# Changes to a nanobody against an acyl carrier protein

A serine at the start of a helix, where acyl carrier proteins typically carry their phosphopantetheine arm, is the most distinctive residue of this site. The target is the acyl carrier protein of an Omnitrophica bacterium, and the binder is a 120-residue nanobody. However plausible they look, all structures and binding effects here are computed, not measured.

Target sequence: MGTKEEVVSLICEVFDVKEDEVNMDVSLYDSLGVDSTEMVELRVAINKKLGINLSQGEISNRHTPNQIIEIVEKKKSS

Starting nanobody: DVQLVESGGGLVQAGGSLGLSCAASGTLGKVVSVGWYRQAPGKQREMVATSISRGILTYADSAKGRFTISRDNAKNTVYLQMNSLKPEDTAVYYCNYLTADESLEADEYWGQGTQVTVSS

This is the structural model for those sequences.
């Protein structure tokens, strides 16, 4: 499973949305109403599922799903 | 400081029921998710049920239809109702809280565990 599919799946699970509700180019705040504390849940889920160590602030609700995917891909190759 | 107090474990015959509770005391940050995990001897700890921030309940396949997670936010307490218990449910059950502080750092808390033993 690629990074895009993994991140989108986690967004759907954590925020209780369908894949067709995920706008890849709009921030999670603007598209899904995700607040800053809800992003903590996504960050922890990504770290656990993908075995990486995103720190506080590396992703935020101002990021789009595409931006989050790019950040995760960079973290996986570090 | 935060303390998790688990209760409700014990010995029960197969087909029986047990209700577990886990009360959190002390100063918690914002609770993001809560869950129940279990560990049988010689096995790794596994998720049993979780309740995430948007109210989604997720269950392990082995628990679906038999176990129900619930929470009382006013009391900072999470529950696990276990019905139709089987000997394979025998394990130490742990509650888990995930919180976020004001700087958005994640903190994870675990209970000490409560033994559930299901006899045939």
């Amino acid at each position: 499973m690629g990074t895009k599919e993994e991140v989108v799946s986690l967004i759907c699970e954590v925020f209780d949305v369908k894949e067709d509700e995920v706008n890849m180019d709009v921030s999670l705040y603007d598209s899904l109403g995700v607040d800053s504390t809800e992003m903590v849940e996504l960050r922890v889920a990504i770290n656990k599922k993908l075995g990486i160590n995103l720190s506080q602030g590396e992703i935020s609700n101002r990021h789009t799903p595409n931006q989050i995917i790019e950040i995760v891909e960079k973290k996986k190759s570090s | 400081d935060v303390q998790l107090v688990e209760s409700g474990g014990g010995l029960v015959q197969a087909g029986g029921s047990l209700g577990l509770s886990c009360a959190a005391s002390g100063t918690l940050g914002k609770v993001v998710s809560v869950g129940w995990y279990r560990q049988a001897p010689g096995k790794q700890r596994e998720m049993v049920a979780t309740s995430i921030s948007r109210g989604i309940l997720t269950y392990a396949d082995s628990a679906k239809g038999r176990f129900t997670i619930s929470r009382d936010n006013a009391k900072n307490t999470v529950y696990l109702q276990m019905n139709s218990l089987k000997p394979e449910d025998t394990a130490v059950y742990y509650c888990n809280y995930l919180t976020a502080d004001e700087s958005l750092e994640a903190d994870e808390y675990w209970g000490q565990g409560t033994q559930v033993t299901v006899s045939s």

Numbering runs sequentially along each chain, without an antibody scheme. Residues belong to the binder unless marked as the target's. Each variant is made from, and compared with, the parent, meaning the best design so far.

1. V32 in CDR1 and D107 in CDR3 have no assignable contacts, because the starting design cannot be placed reliably on the target. Would V32->L/D107->T count as affinity-maturing? Yes, predicted affinity rises greatly, and this variant becomes the parent. L32 lies against target T37, V40 and E41, while T107 makes no lasting contact. The longer leucine may fill space along the helix, and losing a negative charge may suit this acidic target, but the two effects cannot be separated.

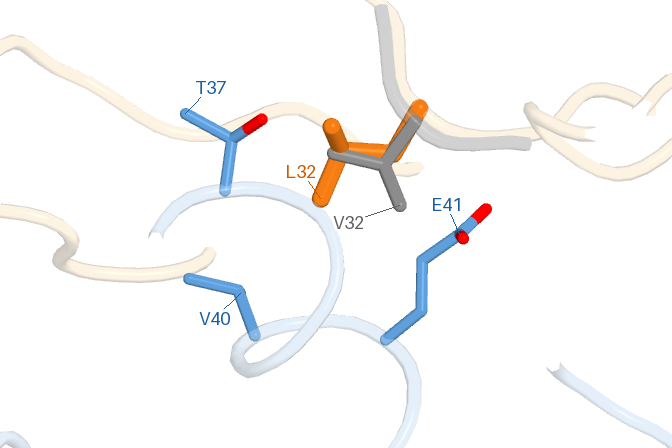
V32->L beside target T37, V40 and E41, with the old side chain gray, the new one orange and target residues blue. These views use one predicted model apiece and draw its polar contacts as dashes; a bond that most other predictions lack is treated as absent in the text.

2. I52 in CDR2 rests on target V14. How would you characterise the outcome of I52->L? Predicted binding improves, and the change is carried forward. L52 now meets target E41. The two side chains are the same size, so the gain probably reflects a better fit when the branch sits farther from the backbone.

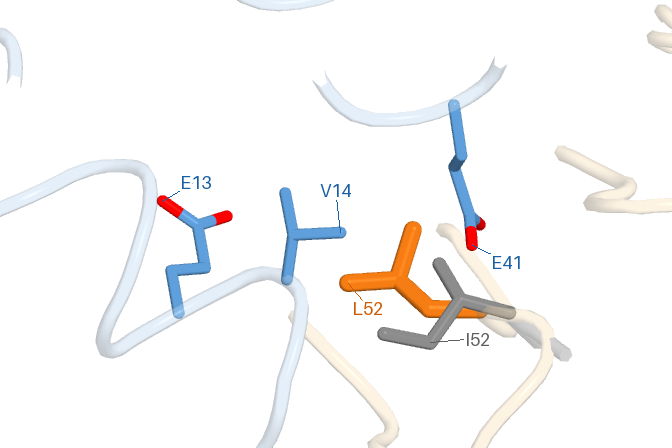
I52->L with target E13, V14 and E41.

3. In CDR3, A100 sits against target V40, and A106 grazes target V40, R43 and V44. If A100->M/A106->L went into the binder, would the complex be more or less stable? It is predicted to be far less stable, so the parent stays. No reliable binding arrangement emerges. Two larger side chains may crowd the same stretch of helix, though this pair alone cannot show which is responsible.

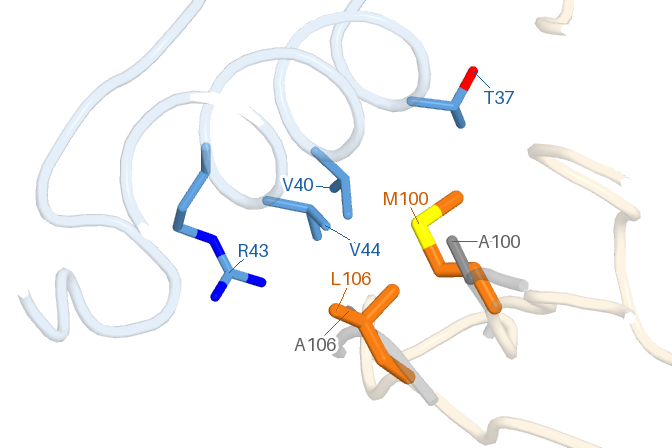
A100->M/A106->L with target T37, V40, R43 and V44.

4. A106 only skims target V40, R43 and V44. On a budget limited to variants that improve binding, does A106->L alone qualify? It doesn't; predicted binding drops sharply. L106 presses on target V40, but L98 leaves target E41, A100 leaves target V40, and the L104 backbone loses its hydrogen bond to target R43. The leucine seems to prop the rest of CDR3 away from the helix.

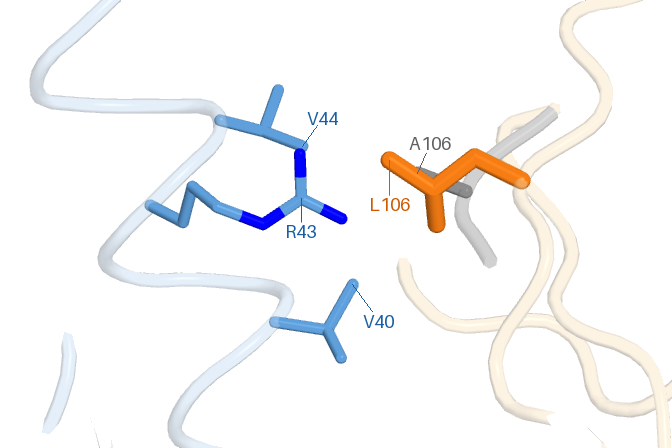
A106->L with target V40, R43 and V44.

5. A106 lies at the edge of target V40, R43 and V44, while E108 in CDR3 forms a salt bridge with target K48. What is A106->L/E108->N likely to do to binding? It is expected to diminish it greatly. L106 makes only faint contact, and neutral N108 loses the bridge. The binder shifts, so that K30 pairs with target E41 and Y37 hydrogen-bonds to target K48, but L32 comes off the helix. The new polar contacts apparently cannot repay those losses.

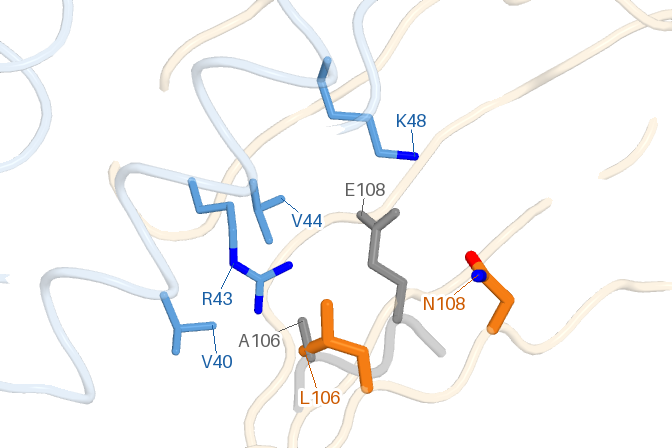
A106->L/E108->N with target V40, R43, V44 and K48.

6. A100 rests against target V40. Would A100->M by itself be an affinity-maturing change? No, it severely erodes predicted affinity. M100 reaches target T37 as well as V40, and Y37 gains a hydrogen bond to target K48. However, L32 loses target T37, and L104 loses target S36 and V40. Methionine probably takes up room that these leucines use better.

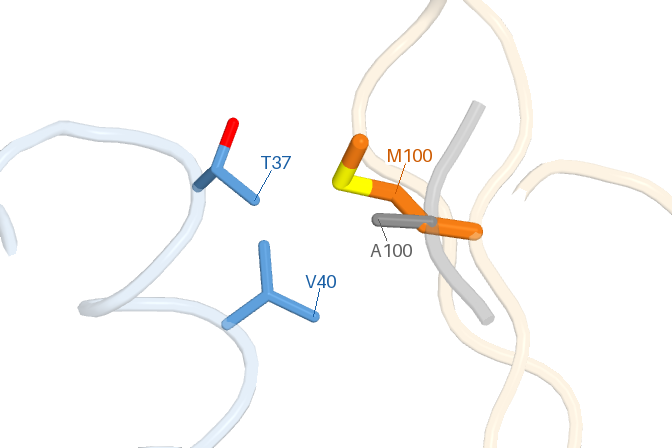
A100->M with target T37 and V40.

7. L104 in CDR3 contacts target S36, V40 and Q56, and its backbone hydrogen-bonds to target R43. How would you describe binding after L104->M? It is impaired in the prediction, and the parent is kept. M104 retains all these contacts and adds target T37, so the contacts do not explain the decline. A more flexible side chain may cost more to hold in place.

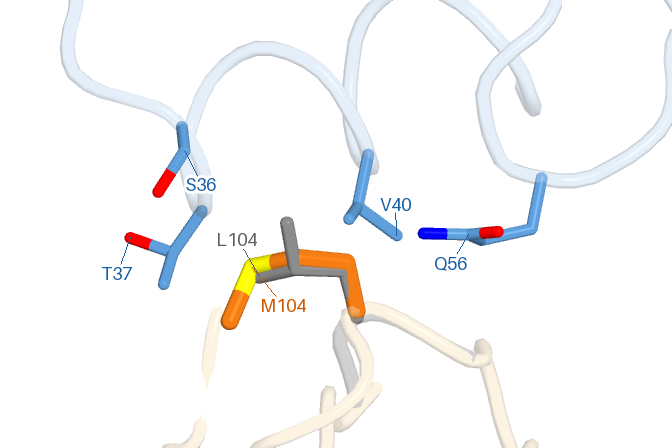
L104->M with target S36, T37, V40 and Q56.

8. I56 in CDR2 leans on target D16, and E108 pairs with target K48. Would I56->L/E108->D make the complex more or less stable? The modelled complex is more stable, and both changes enter the parent. L56 lies against target E13, while D108 keeps the salt bridge on a shorter side chain. Either a better-seated CDR2 or a less mobile charge pair could account for the gain.

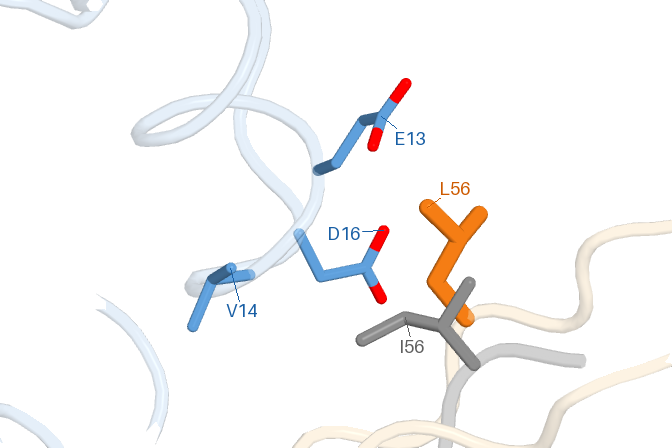
I56->L with target E13, V14 and D16.

9. In the new parent, A100 still touches target V40. If only improved binders are worth making, does A100->M qualify here? It doesn't; computed binding falls steeply. M100 again spans target T37 and V40, while L104 loses target S36 and T37. The apparent competition for space persists in this background.

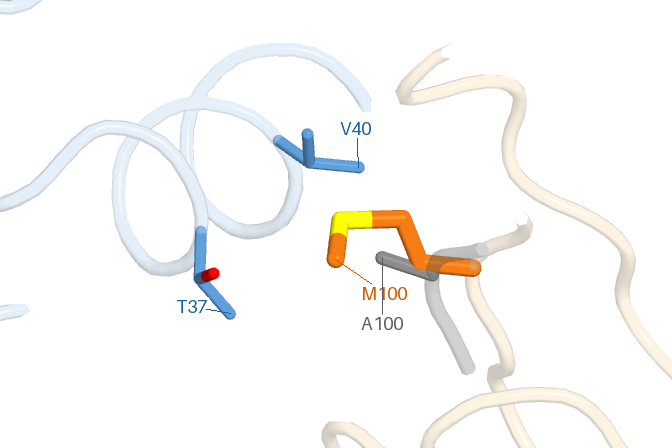
A100->M beside target T37 and V40.

10. A106 still brushes target V40, R43 and V44. What is A106->L likely to do in this parent? It is predicted to diminish binding greatly. The nanobody no longer settles into a dependable position. Alanine's light contact probably marks a tight gap with little room to fill.

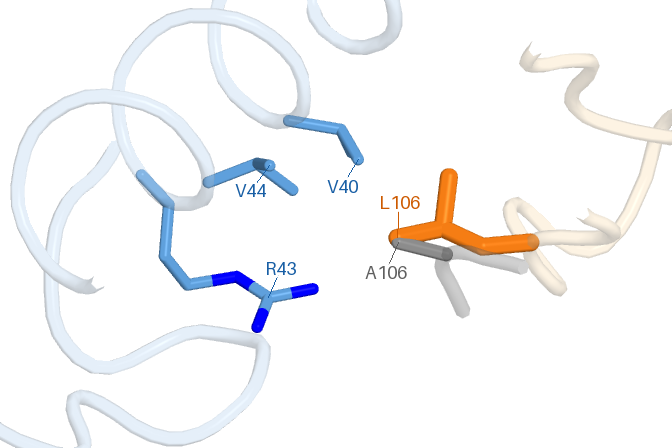
A106->L beside target V40, R43 and V44.

11. L56 rests on target E13, and A106 is just within reach of target V40, R43 and V44. Would L56->I/A106->L mature affinity? No, predicted affinity erodes badly. Both new residues keep much the same contacts, but the binder moves. L32 trades target V40 and E41 for V44, and S53 loses its backbone hydrogen bond to target E41. K30 gains a salt bridge to target E41, and Y37 a hydrogen bond to target K48. Given its effect alone, L106 is the likelier cause.

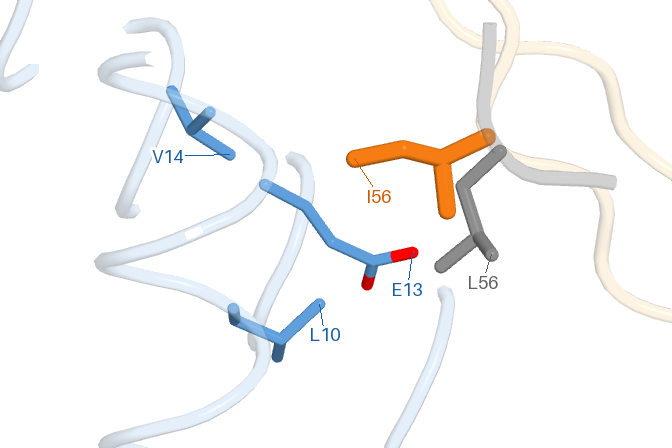
L56->I with target L10, E13 and V14, the old binder overlaid on the new pose.

12. T50 in CDR2 has no persistent target contact, and A100 meets target V40. How would you characterise T50->L/A100->M? Predicted binding is heavily impaired. L50 also stays clear of the target, while M100 covers target T37 and V40. L104 loses target S36 and T37, along with its backbone bond to target R43. This resembles the effect of methionine alone and says little about position 50.

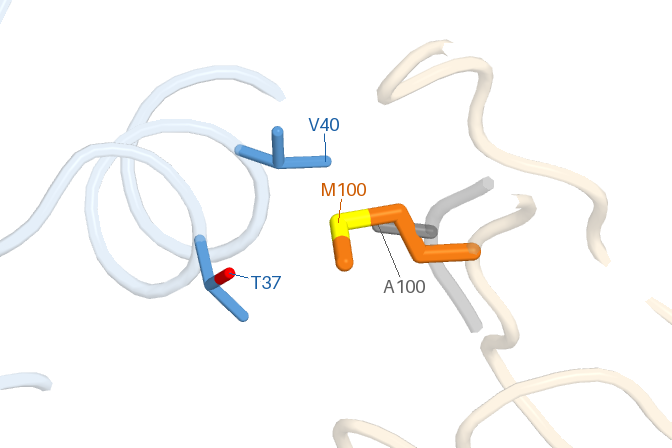
A100->M near target T37 and V40.

13. K30 in CDR1 touches target T37. R54 in CDR2 hydrogen-bonds to the target backbone at F15, L32 and G33, lies against target F15 and E38, and forms a salt bridge with that glutamate. Would K30->D/R54->H leave the complex more or less stable? The prediction is far less stable, with no trustworthy placement of the binder. Histidine probably lacks the reach and charge to replace arginine, and aspartate may be repelled by the acidic surface. Neither change is tested alone.

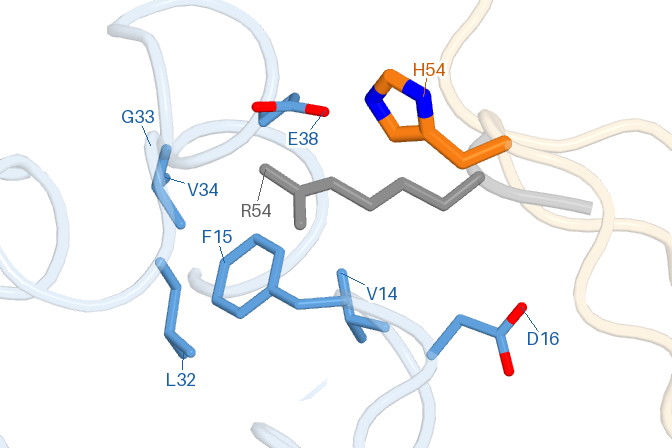
R54->H with target F15, L32, G33 and E38, the variant overlaid on the parent's pose.

14. L104 covers target S36, T37, V40 and Q56 and bonds through its backbone to target R43, while A106 grazes target V40, R43 and V44. Does L104->M/A106->V earn a place in a budget reserved for improvements? It doesn't; predicted binding goes far down. V106 presses on target V40 and V44, but M104 keeps only target T37 and V40. L98, A100 and E105 lose target E41, V40 and Q56, respectively. Even valine may be too bulky at 106, although M104 is also unfavorable alone.

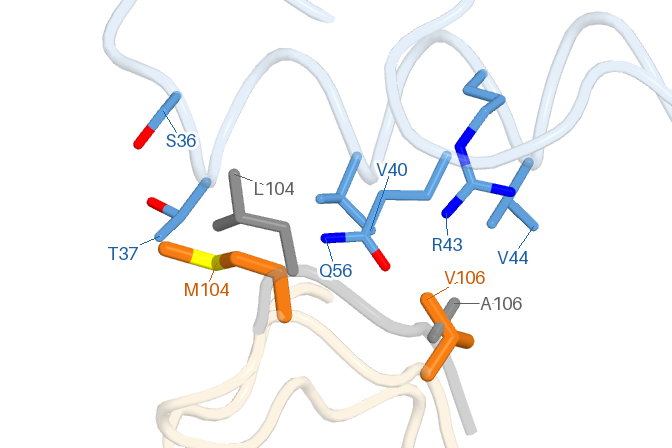
L104->M/A106->V with target S36, T37, V40, R43, V44 and Q56.

15. In this parent, L52 sits against target E13, and E105 in CDR3 against target Q56. What is L52->Y/E105->Y likely to do to binding? Likely nothing: the prediction is about level, and the parent stays. Y52 hydrogen-bonds to target E13 and contacts target E13, V14 and E41, while Y105 keeps target Q56. S33 reaches target E41, and N96 bonds to target K48. These gains may be cancelled as A100 loses target V40 and L104 loses target R43 and Q56.

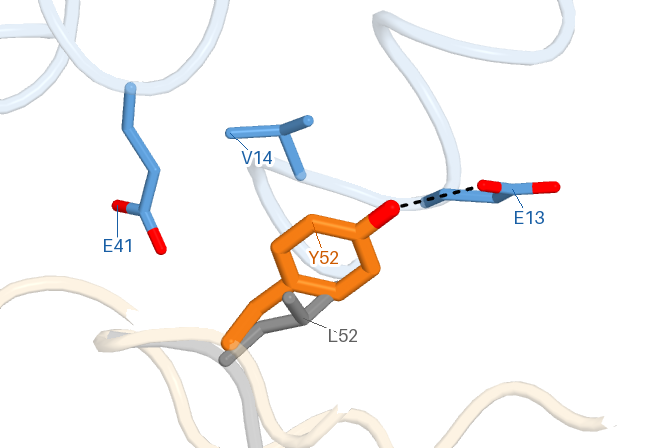
L52->Y with target E13, V14 and E41.

16. L32 lies across target T37, V40 and E41, while L104 covers target S36, T37, V40 and Q56 and bonds to target R43. Would L32->I/L104->G be affinity-maturing? No, predicted affinity suffers a large loss. I32 keeps the same partners and L52 gains target E41, but G104 only skims target V40, R43 and Q56, without the backbone bond. Lost packing and a looser loop at 104 are the likeliest explanation, though I32 may contribute.

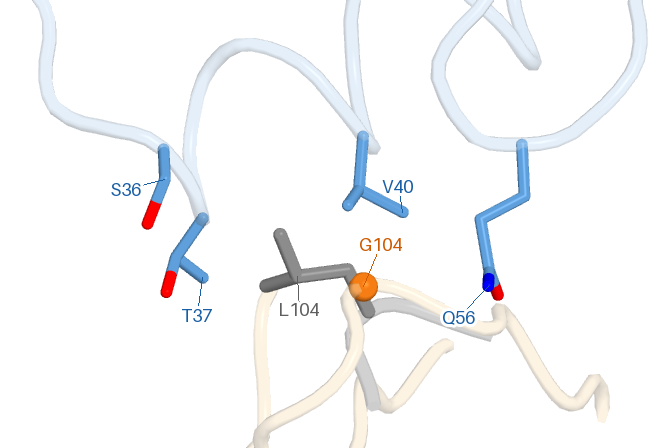
L104->G with target S36, T37, V40 and Q56.

The best design overall is variant 8, which carries V32->L/I52->L/I56->L/D107->T/E108->D. It is predicted to bind far better than the start, with moderate confidence in its modelled interface.

Final sequence: DVQLVESGGGLVQAGGSLGLSCAASGTLGKVLSVGWYRQAPGKQREMVATSLSRGLLTYADSAKGRFTISRDNAKNTVYLQMNSLKPEDTAVYYCNYLTADESLEATDYWGQGTQVTVSS

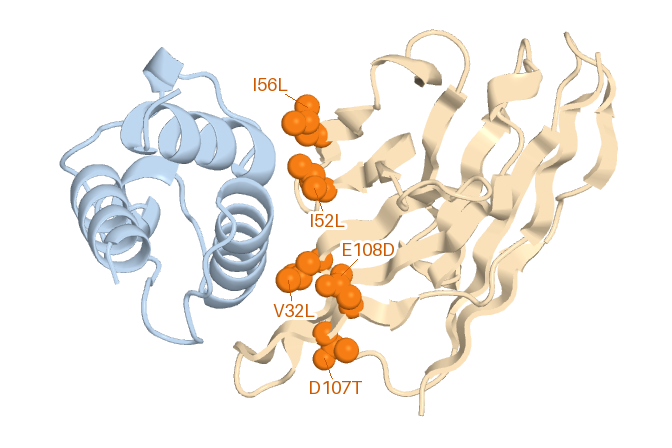
The whole final complex, with the target pale blue, the binder pale orange and side chains that differ from the start as orange spheres.

The predictions favor a binder that fits closely along the target helix from S36 to V44. Leucines carry much of this surface: L32 over target T37, V40 and E41, L98 over target E41 and V44, and L104 over target S36, T37 and V40, with its backbone bonded to target R43. Residues 103 to 105 also engage target Q56. Positions 100 and 106 do best as alanine, probably because a small side chain lets the neighboring leucines reach the helix.

Around this core, the favored design has K30 against target T37, S53 hydrogen-bonded to target E41, R54 engaging target E38 and nearby backbone, and an acidic residue at 108 facing target K48. Leucines at 52 and 56 sit by target E13, and tyrosines at 52 and 105 appear tolerated together.

The predictions argue against added bulk at 100 or 106, methionine or glycine at 104, and giving up the positive charges at 30 and 54 together. On this target, a new contact is not expected to help when it displaces those of its neighbors.